# Editing a minibinder against endoribonuclease L-PSP

The target is endoribonuclease L-PSP from Leptospirillum.

Target sequence: MNSDHQGAGFPKPVGPYSIFREAEGWIFLSGQIGLDPSTGKIVEGGVEAETRRILSNMEGIFLQAGIGWENCLKMTIYLVDMQDFEKVNEVYGRTLREPFPARSTVGVSALPKGARIEMEAIARKPAP

Starting binder sequence: HSASGLSPEQRELNARINPIIEELEKEFAAVFELEAIKGLDDEEWDELAEIAHALSSMIRALRRLR

Predicted complex (target, then binder):
């Protein structure tokens, strides 16, 4: 069973935004934080667990959008504590496969719901 | 699934693979729910993520045959 409306495989939006938008083959994902899709709360376990949750949620969003990780061209990572960079990088590297998207990682003062990490992605569908 | 402009052979292929895609989508959602189980260690989490990725890859491959 697959439906845009069920939220299976990723959390539904909690505000006035789309999970992703598509135009002319470009796909823009909203920033993802480590929300458990069944509860809407940040997962326990620290930045590593939040990173795993984000990447799993993005897998589901990509599947809904009809793409895979190989179609992701740019990833932006926002961290509240840059000391978490190596922990995030370890989980990220075990989970993603080549080719890796281009990536930026930047520090921020805060993220929604007290999240330690947020990721956003830009992807492109292959031509029909 | 679309039948417009397709050969009879392609229409039959689509009819046969669409139920497979639907079943795999159910399995993907089920594996995703398992990732929410409290107390998973890193290895268990990695294995579930690998399974979810494999399911998504199979779904996408089948969609390309349509």

Every structure and outcome here is a computed prediction, untested by experiment.

## Step 1. Positions 28 and 45

Is editing phenylalanine 28 to tyrosine and tryptophan 45 to phenylalanine predicted to strengthen or weaken binding? Phe28, in the binder's first helix, lies against the target's Glu59, Gly60 and Leu63; Trp45, in the second, rests on target Arg52.

Result: Neither; predicted binding stays about the same, and the starting design remains the incumbent, our best so far.

Tyr28 hydrogen-bonds to the backbone of target Gly60, and Phe45 touches target Arg52 and Arg53. Binder Ser56 loses its hydrogen bond to target Glu59, so gains and losses may cancel.

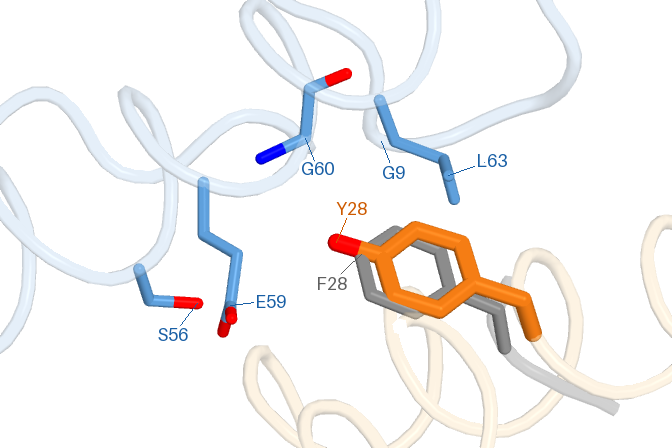
Phenylalanine 28 (gray) to tyrosine (orange), with target residues including Glu59, Gly60 and Leu63 in blue. Only one of the repeated predictions is pictured each time, with dashes for its possible hydrogen bonds; the text counts only contacts that most of the models share.

## Step 2. Position 52

Could editing alanine 52 to serine cost the binder some of its grip? This second-helix alanine makes no consistent target contact.

Result: No, the predicted grip tightens, and this variant becomes the incumbent.

Ser52 only grazes target Glu59. A hydroxyl may suit that carboxylate better than a methyl does, though so light a contact is thin evidence.

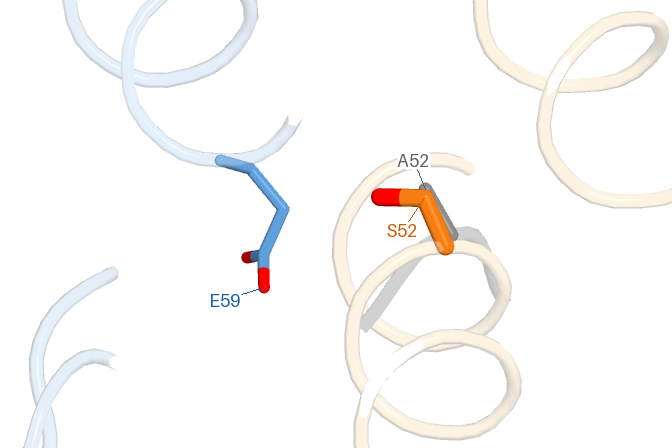
Alanine 52 to serine, with target Glu59.

## Step 3. Position 59

Would you expect editing isoleucine 59 to valine to favour or disfavour binding? Ile59, late in the binder's second helix, leans on target Leu63.

Result: It strongly disfavours predicted binding.

The variant cannot be placed reliably on the target. Valine is one carbon smaller, so the hydrophobic fit may have little tolerance for lost bulk.

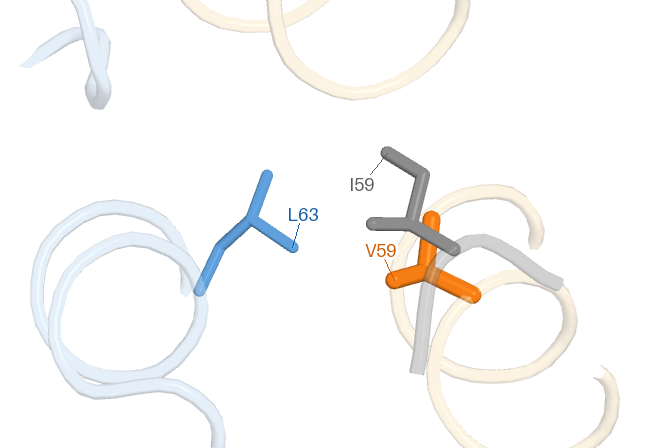
Isoleucine 59 to valine, with target Leu63.

## Step 4. Positions 28 and 49

Is editing phenylalanine 28 to leucine and alanine 49 to valine predicted to strengthen or weaken binding? Phe28 covers target Glu59, Gly60 and Leu63, while Ala49, in the second helix, has no regular partner.

Result: Predicted to strengthen it; both edits enter the incumbent.

The binder shifts. Leu28 just brushes target Leu63, Val49 meets target Thr95, binder Phe32 moves onto target Glu59 and Gly60, and binder Glu33 pairs with target Arg53. Redistributing bulk may seat the helices better, but neither edit can be credited alone.

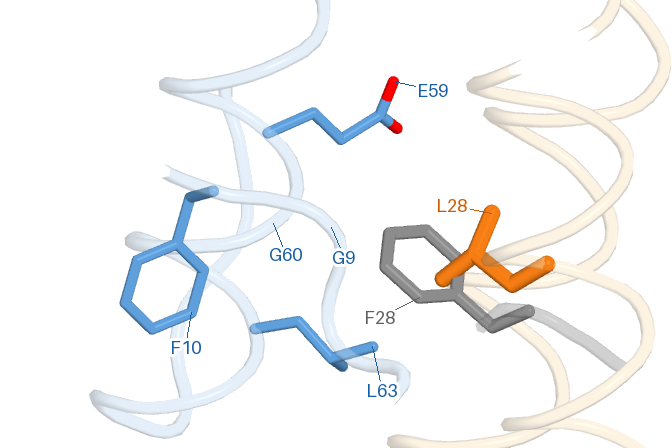
Phenylalanine 28 to leucine, with target Gly9, Phe10, Glu59, Gly60 and Leu63.

## Step 5. Positions 53 and 63

Could editing histidine 53 to arginine and arginine 63 to tryptophan, both in the second helix, cost some grip? His53 hydrogen-bonds to the target's Glu59 and Thr95 backbone and lies against its Arg97. Arg63 touches target Leu63 and hydrogen-bonds to its backbone.

Result: Yes, the predicted grip loosens greatly.

Arg53 keeps the backbone bond but brings positive charge near target Arg97, while Trp63 finds no lasting contact. Either edit could be responsible.

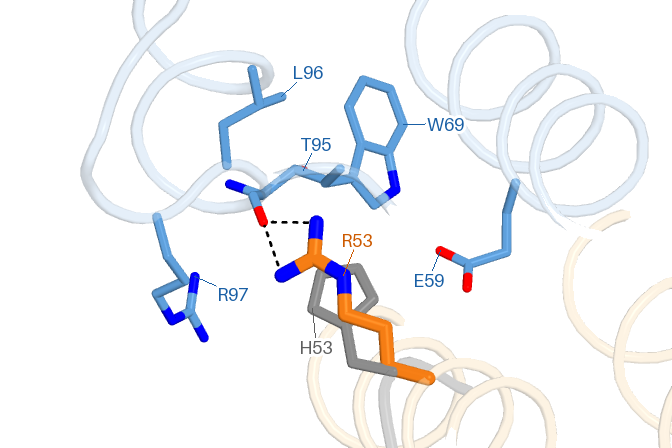
Histidine 53 to arginine, with target Glu59, Thr95 and Arg97.

## Step 6. Position 53

Should histidine 53 to arginine, on its own, favour or disfavour binding? Recall that this histidine sits among target Glu59, Thr95 and Arg97.

Result: It heavily disfavours predicted binding.

Arg53 again bonds to the backbone of target Thr95 but gives up target Glu59. That loss and repulsion from target Arg97 probably explain why this edit alone does such damage.

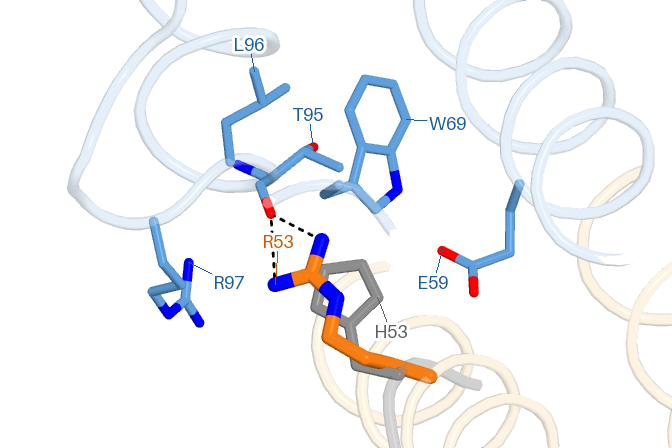
Histidine 53 to arginine, with target Glu59, Trp69, Thr95, Leu96 and Arg97.

## Step 7. Position 63

Is arginine 63 to tryptophan alone predicted to strengthen or weaken binding? The arginine lies along target Leu63, bonded to its backbone.

Result: Predicted to weaken it, though less than the previous edit.

Trp63 meets target His5 instead, which apparently does not repay the lost hold on target Leu63.

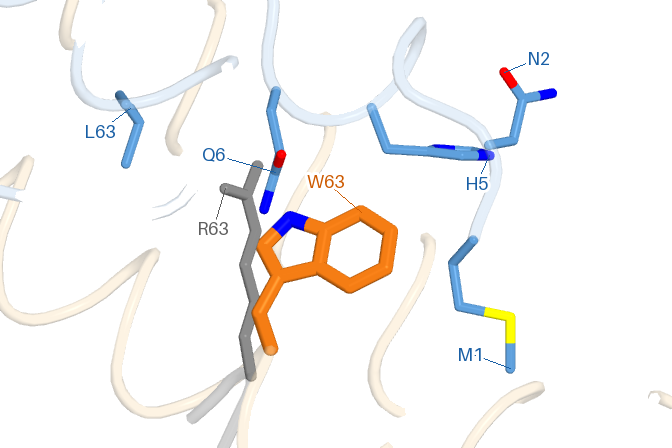
Arginine 63 to tryptophan, with target His5 and Leu63.

## Step 8. Position 59

Could editing isoleucine 59 to tryptophan loosen the binder's grip? The isoleucine's partner is still target Leu63.

Result: Yes, the modelled grip becomes much looser.

Trp59 spreads over target Leu63, Gly66 and Ile67, but the binder moves, and its Trp45 loses a hydrogen bond to target Thr95. The large ring may gain local contact at the expense of the fit elsewhere.

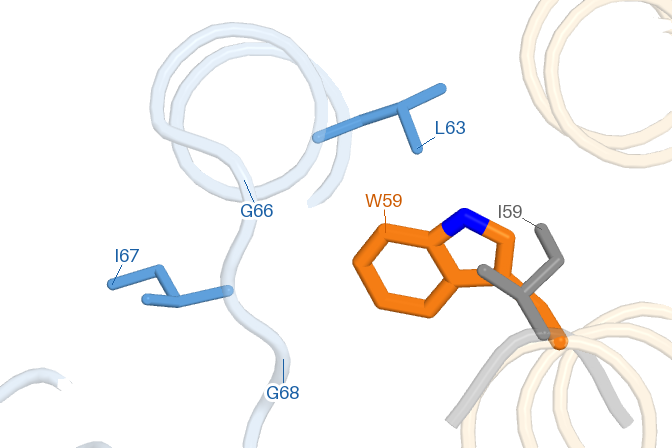
Isoleucine 59 to tryptophan, with target Leu63, Gly66 and Ile67 and the old binder laid onto the new pose.

## Step 9. Positions 34 and 53

Would editing leucine 34 to alanine and histidine 53 to serine favour or disfavour binding? Leu34, in the first helix, has no stable target contact; His53 engages target Glu59, Thr95 and Arg97.

Result: The pair disfavours predicted binding.

Ala34 also lacks a partner, and Ser53 scarcely reaches target Glu59. Serine seems too short to do the histidine's work, although an indirect effect from position 34 remains possible.

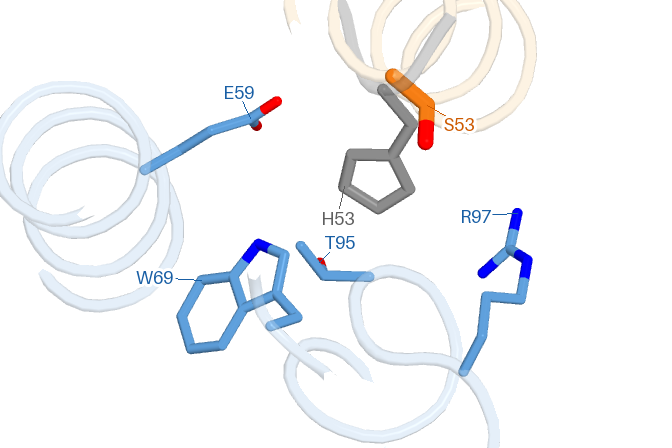
Histidine 53 to serine, with target Glu59, Trp69, Thr95 and Arg97.

## Step 10. Positions 35 and 46

Is editing glutamate 35 to histidine and aspartate 46 to tryptophan predicted to strengthen or weaken binding? Glu35, in the first helix, hydrogen-bonds to target Ser56; Asp46, in the second, forms a salt bridge with target Arg94.

Result: Predicted to weaken it greatly.

His35 keeps the hydrogen bond, while Trp46 trades the salt bridge for contact with target Val91, Arg94 and Thr95. Binder Glu33 also parts from target Arg53. Lost charge pairs are a plausible cause, but the edits cannot be separated.

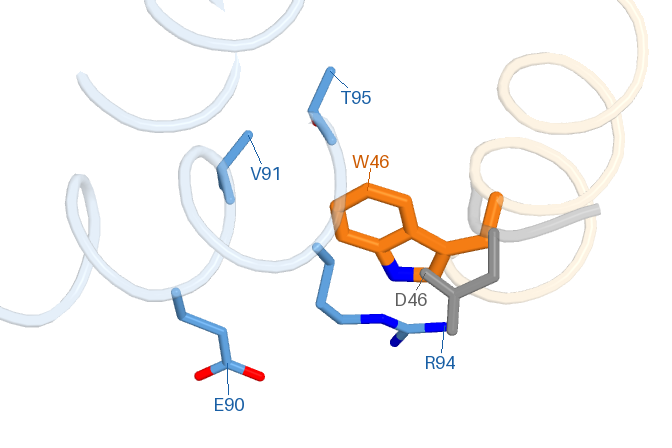
Aspartate 46 to tryptophan, with target Glu90, Val91, Arg94 and Thr95.

## Step 11. Position 35

Could editing glutamate 35 to lysine cost some grip? This reverses the charge of the side chain bonded to target Ser56.

Result: Yes, the computed grip loosens.

Lys35 forms a salt bridge with target Glu59, but the bond to target Ser56 goes, as does the bridge from binder Glu33 to target Arg53. The new pairing seems worth less than those it displaces.

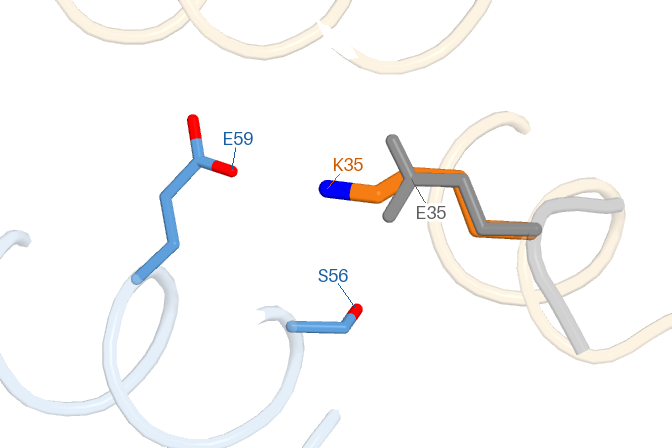
Glutamate 35 to lysine, with target Ser56 and Glu59.

## Step 12. Positions 42 and 49

Do you expect aspartate 42 to tyrosine, with valine 49 to serine, to favour or disfavour binding? Asp42, early in the second helix, pairs with the target's Arg52 and touches its Arg94, but sits near its acidic Glu48 and Glu90. Val49 rests on target Thr95.

Result: The pair strongly disfavours predicted binding.

No dependable placement emerges, so contacts cannot explain the loss or assign it to either edit.

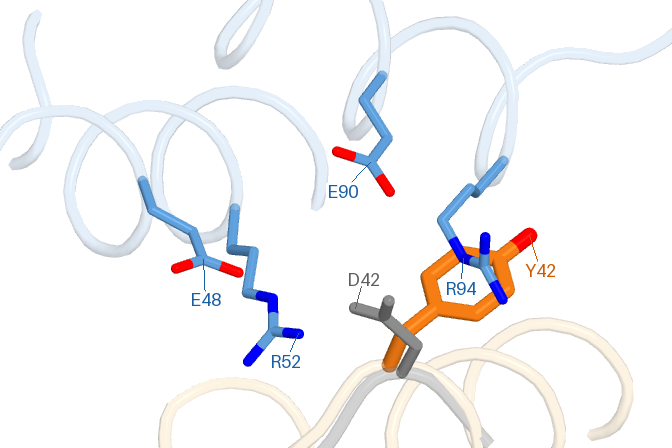
Aspartate 42 to tyrosine, laid onto the earlier design's pose, with target Glu48, Arg52, Glu90 and Arg94.

## Step 13. Positions 28 and 66

Is editing leucine 28 to methionine and arginine 66 to tryptophan predicted to strengthen or weaken binding? Leu28 skims target Leu63; Arg66, at the binder's tail, has no settled contact.

Result: Predicted to weaken it.

Met28 lies against target Glu59 and Leu63, and Trp66 stays unengaged. The cost may arise elsewhere: binder Ser56 loses its hydrogen bond to target Glu59, and binder Glu33 its bridge to target Arg53.

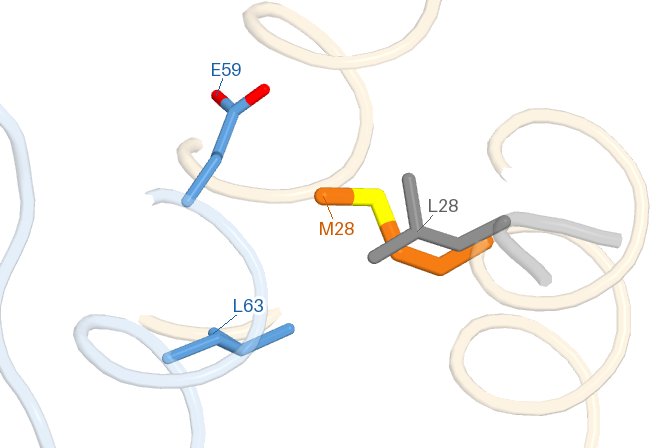
Leucine 28 to methionine, with target Glu59 and Leu63.

## Step 14. Position 45

Could editing tryptophan 45 to glutamate cost the binder some grip? The ring lies against target Arg52 and hydrogen-bonds to target Thr95.

Result: Yes, the predicted grip loosens sharply.

Glu45 forms salt bridges with target Arg52 and Arg94, yet the bond to target Thr95 disappears, along with a backbone hydrogen bond between binder Leu40 and target Arg52. Charge pairs, which compete with water, may be poor substitutes for a broad ring.

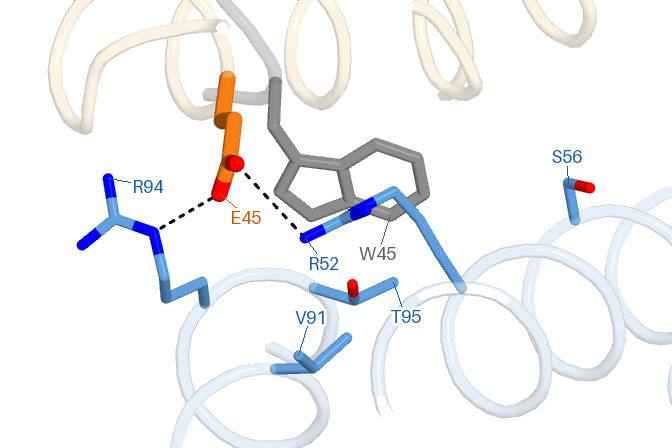
Tryptophan 45 to glutamate, with target Arg52, Arg94 and Thr95.

## Step 15. Positions 45 and 63

Would editing tryptophan 45 to leucine and arginine 63 to methionine favour or disfavour binding? Each old residue combines packing with a hydrogen bond, Trp45 at target Arg52 and Thr95, Arg63 at target Leu63.

Result: The pair disfavours predicted binding by a wide margin.

Leu45 still touches target Arg52, and Met63 target Leu63, but neither side chain can donate a hydrogen bond. Hydrophobic contact alone appears insufficient at one or both sites.

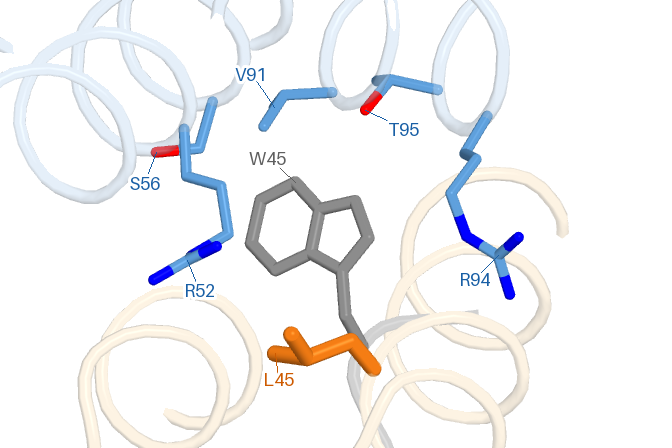
Tryptophan 45 to leucine, with target Arg52, Val91 and Thr95.

## Step 16. Position 59

Is editing isoleucine 59 to leucine predicted to strengthen or weaken binding? The side chain facing target Leu63 keeps its size and changes its branching.

Result: Predicted to weaken it greatly.

Leu59 still meets target Leu63, although binder Arg60 no longer does. The contacts hardly explain so large a drop. Taken with valine and tryptophan, leucine suggests that isoleucine's exact shape matters.

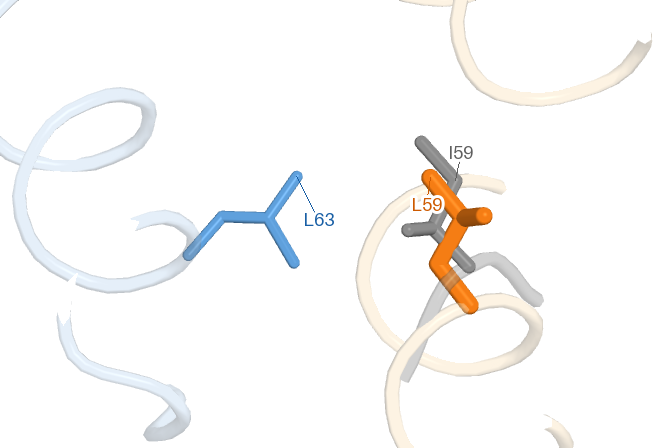
Isoleucine 59 to leucine, with target Leu63.

## Step 17. Positions 35 and 42

Could editing glutamate 35 to lysine and aspartate 42 to tryptophan cost some grip? Glu35 bonds to target Ser56; Asp42 pairs with target Arg52 and touches target Arg94, near the like charges of target Glu48 and Glu90.

Result: No, the predicted grip tightens, and both edits join the incumbent.

Lys35 bridges to target Glu59. Trp42 lies across the target's Glu48, Arg52, Glu90, Val91 and Arg94, hydrogen-bonding to Glu90. Binder His53 now bonds to target Trp69 and makes a backbone hydrogen bond with target Glu59.

Because Lys35 alone fares worse in step 11, the gain points to Trp42, by itself or in partnership. It probably relieves repulsion while covering more surface. Tyrosine also removes the charge in step 12, but its smaller ring or the accompanying Ser49 may account for that outcome.

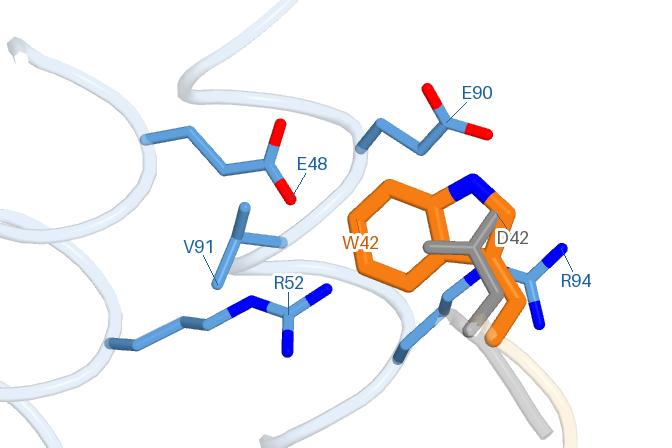
Aspartate 42 to tryptophan, with target Glu48, Arg52, Glu90, Val91 and Arg94.

## What does this target want from a binder?

The best design overall comes from step 17. It carries Leu28, Lys35, Trp42, Val49 and Ser52, has a confidently modelled interface, and is predicted to bind far better than the start.

Final sequence: HSASGLSPEQRELNARINPIIEELEKELAAVFELKAIKGLDWEEWDELVEISHALSSMIRALRRLR

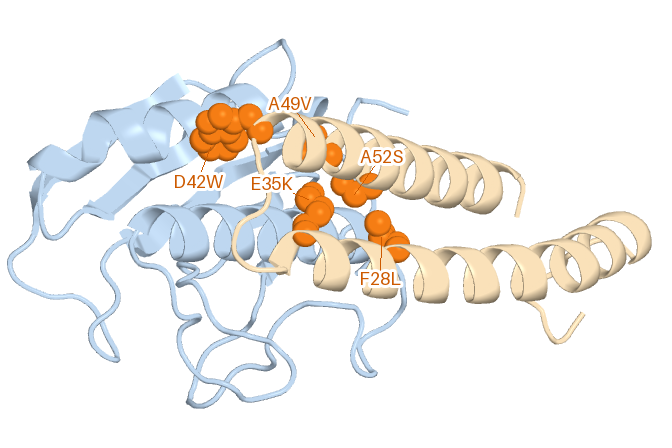
The final complex, with the target pale blue, the binder pale orange and side chains that differ from the start as orange spheres.

The predictions favour an interface carried mainly by the binder's second helix. At one end, they prefer large rings that also donate hydrogen bonds: Trp42 and Trp45, around target Arg52 and Val91. Nearby, binder Asp46 and Glu50 complement target Arg94 and Arg97, though neither is tested alone.

In the middle, they favour a small polar Ser52 bonded to target Glu59, and histidine at 53 for its hydrogen bonds. Val49, against target Thr95, is favoured together with Leu28 on the first helix. At the far end, target Leu63 is best served by isoleucine at binder position 59 and arginine at 63.

The predictions argue against reshaping binder Ile59, bringing an arginine at position 53 near target Arg97, or trading away the hydrogen bonds of binder Trp45 and Arg63. They also caution against judging an added ring or salt bridge without asking which contacts it displaces.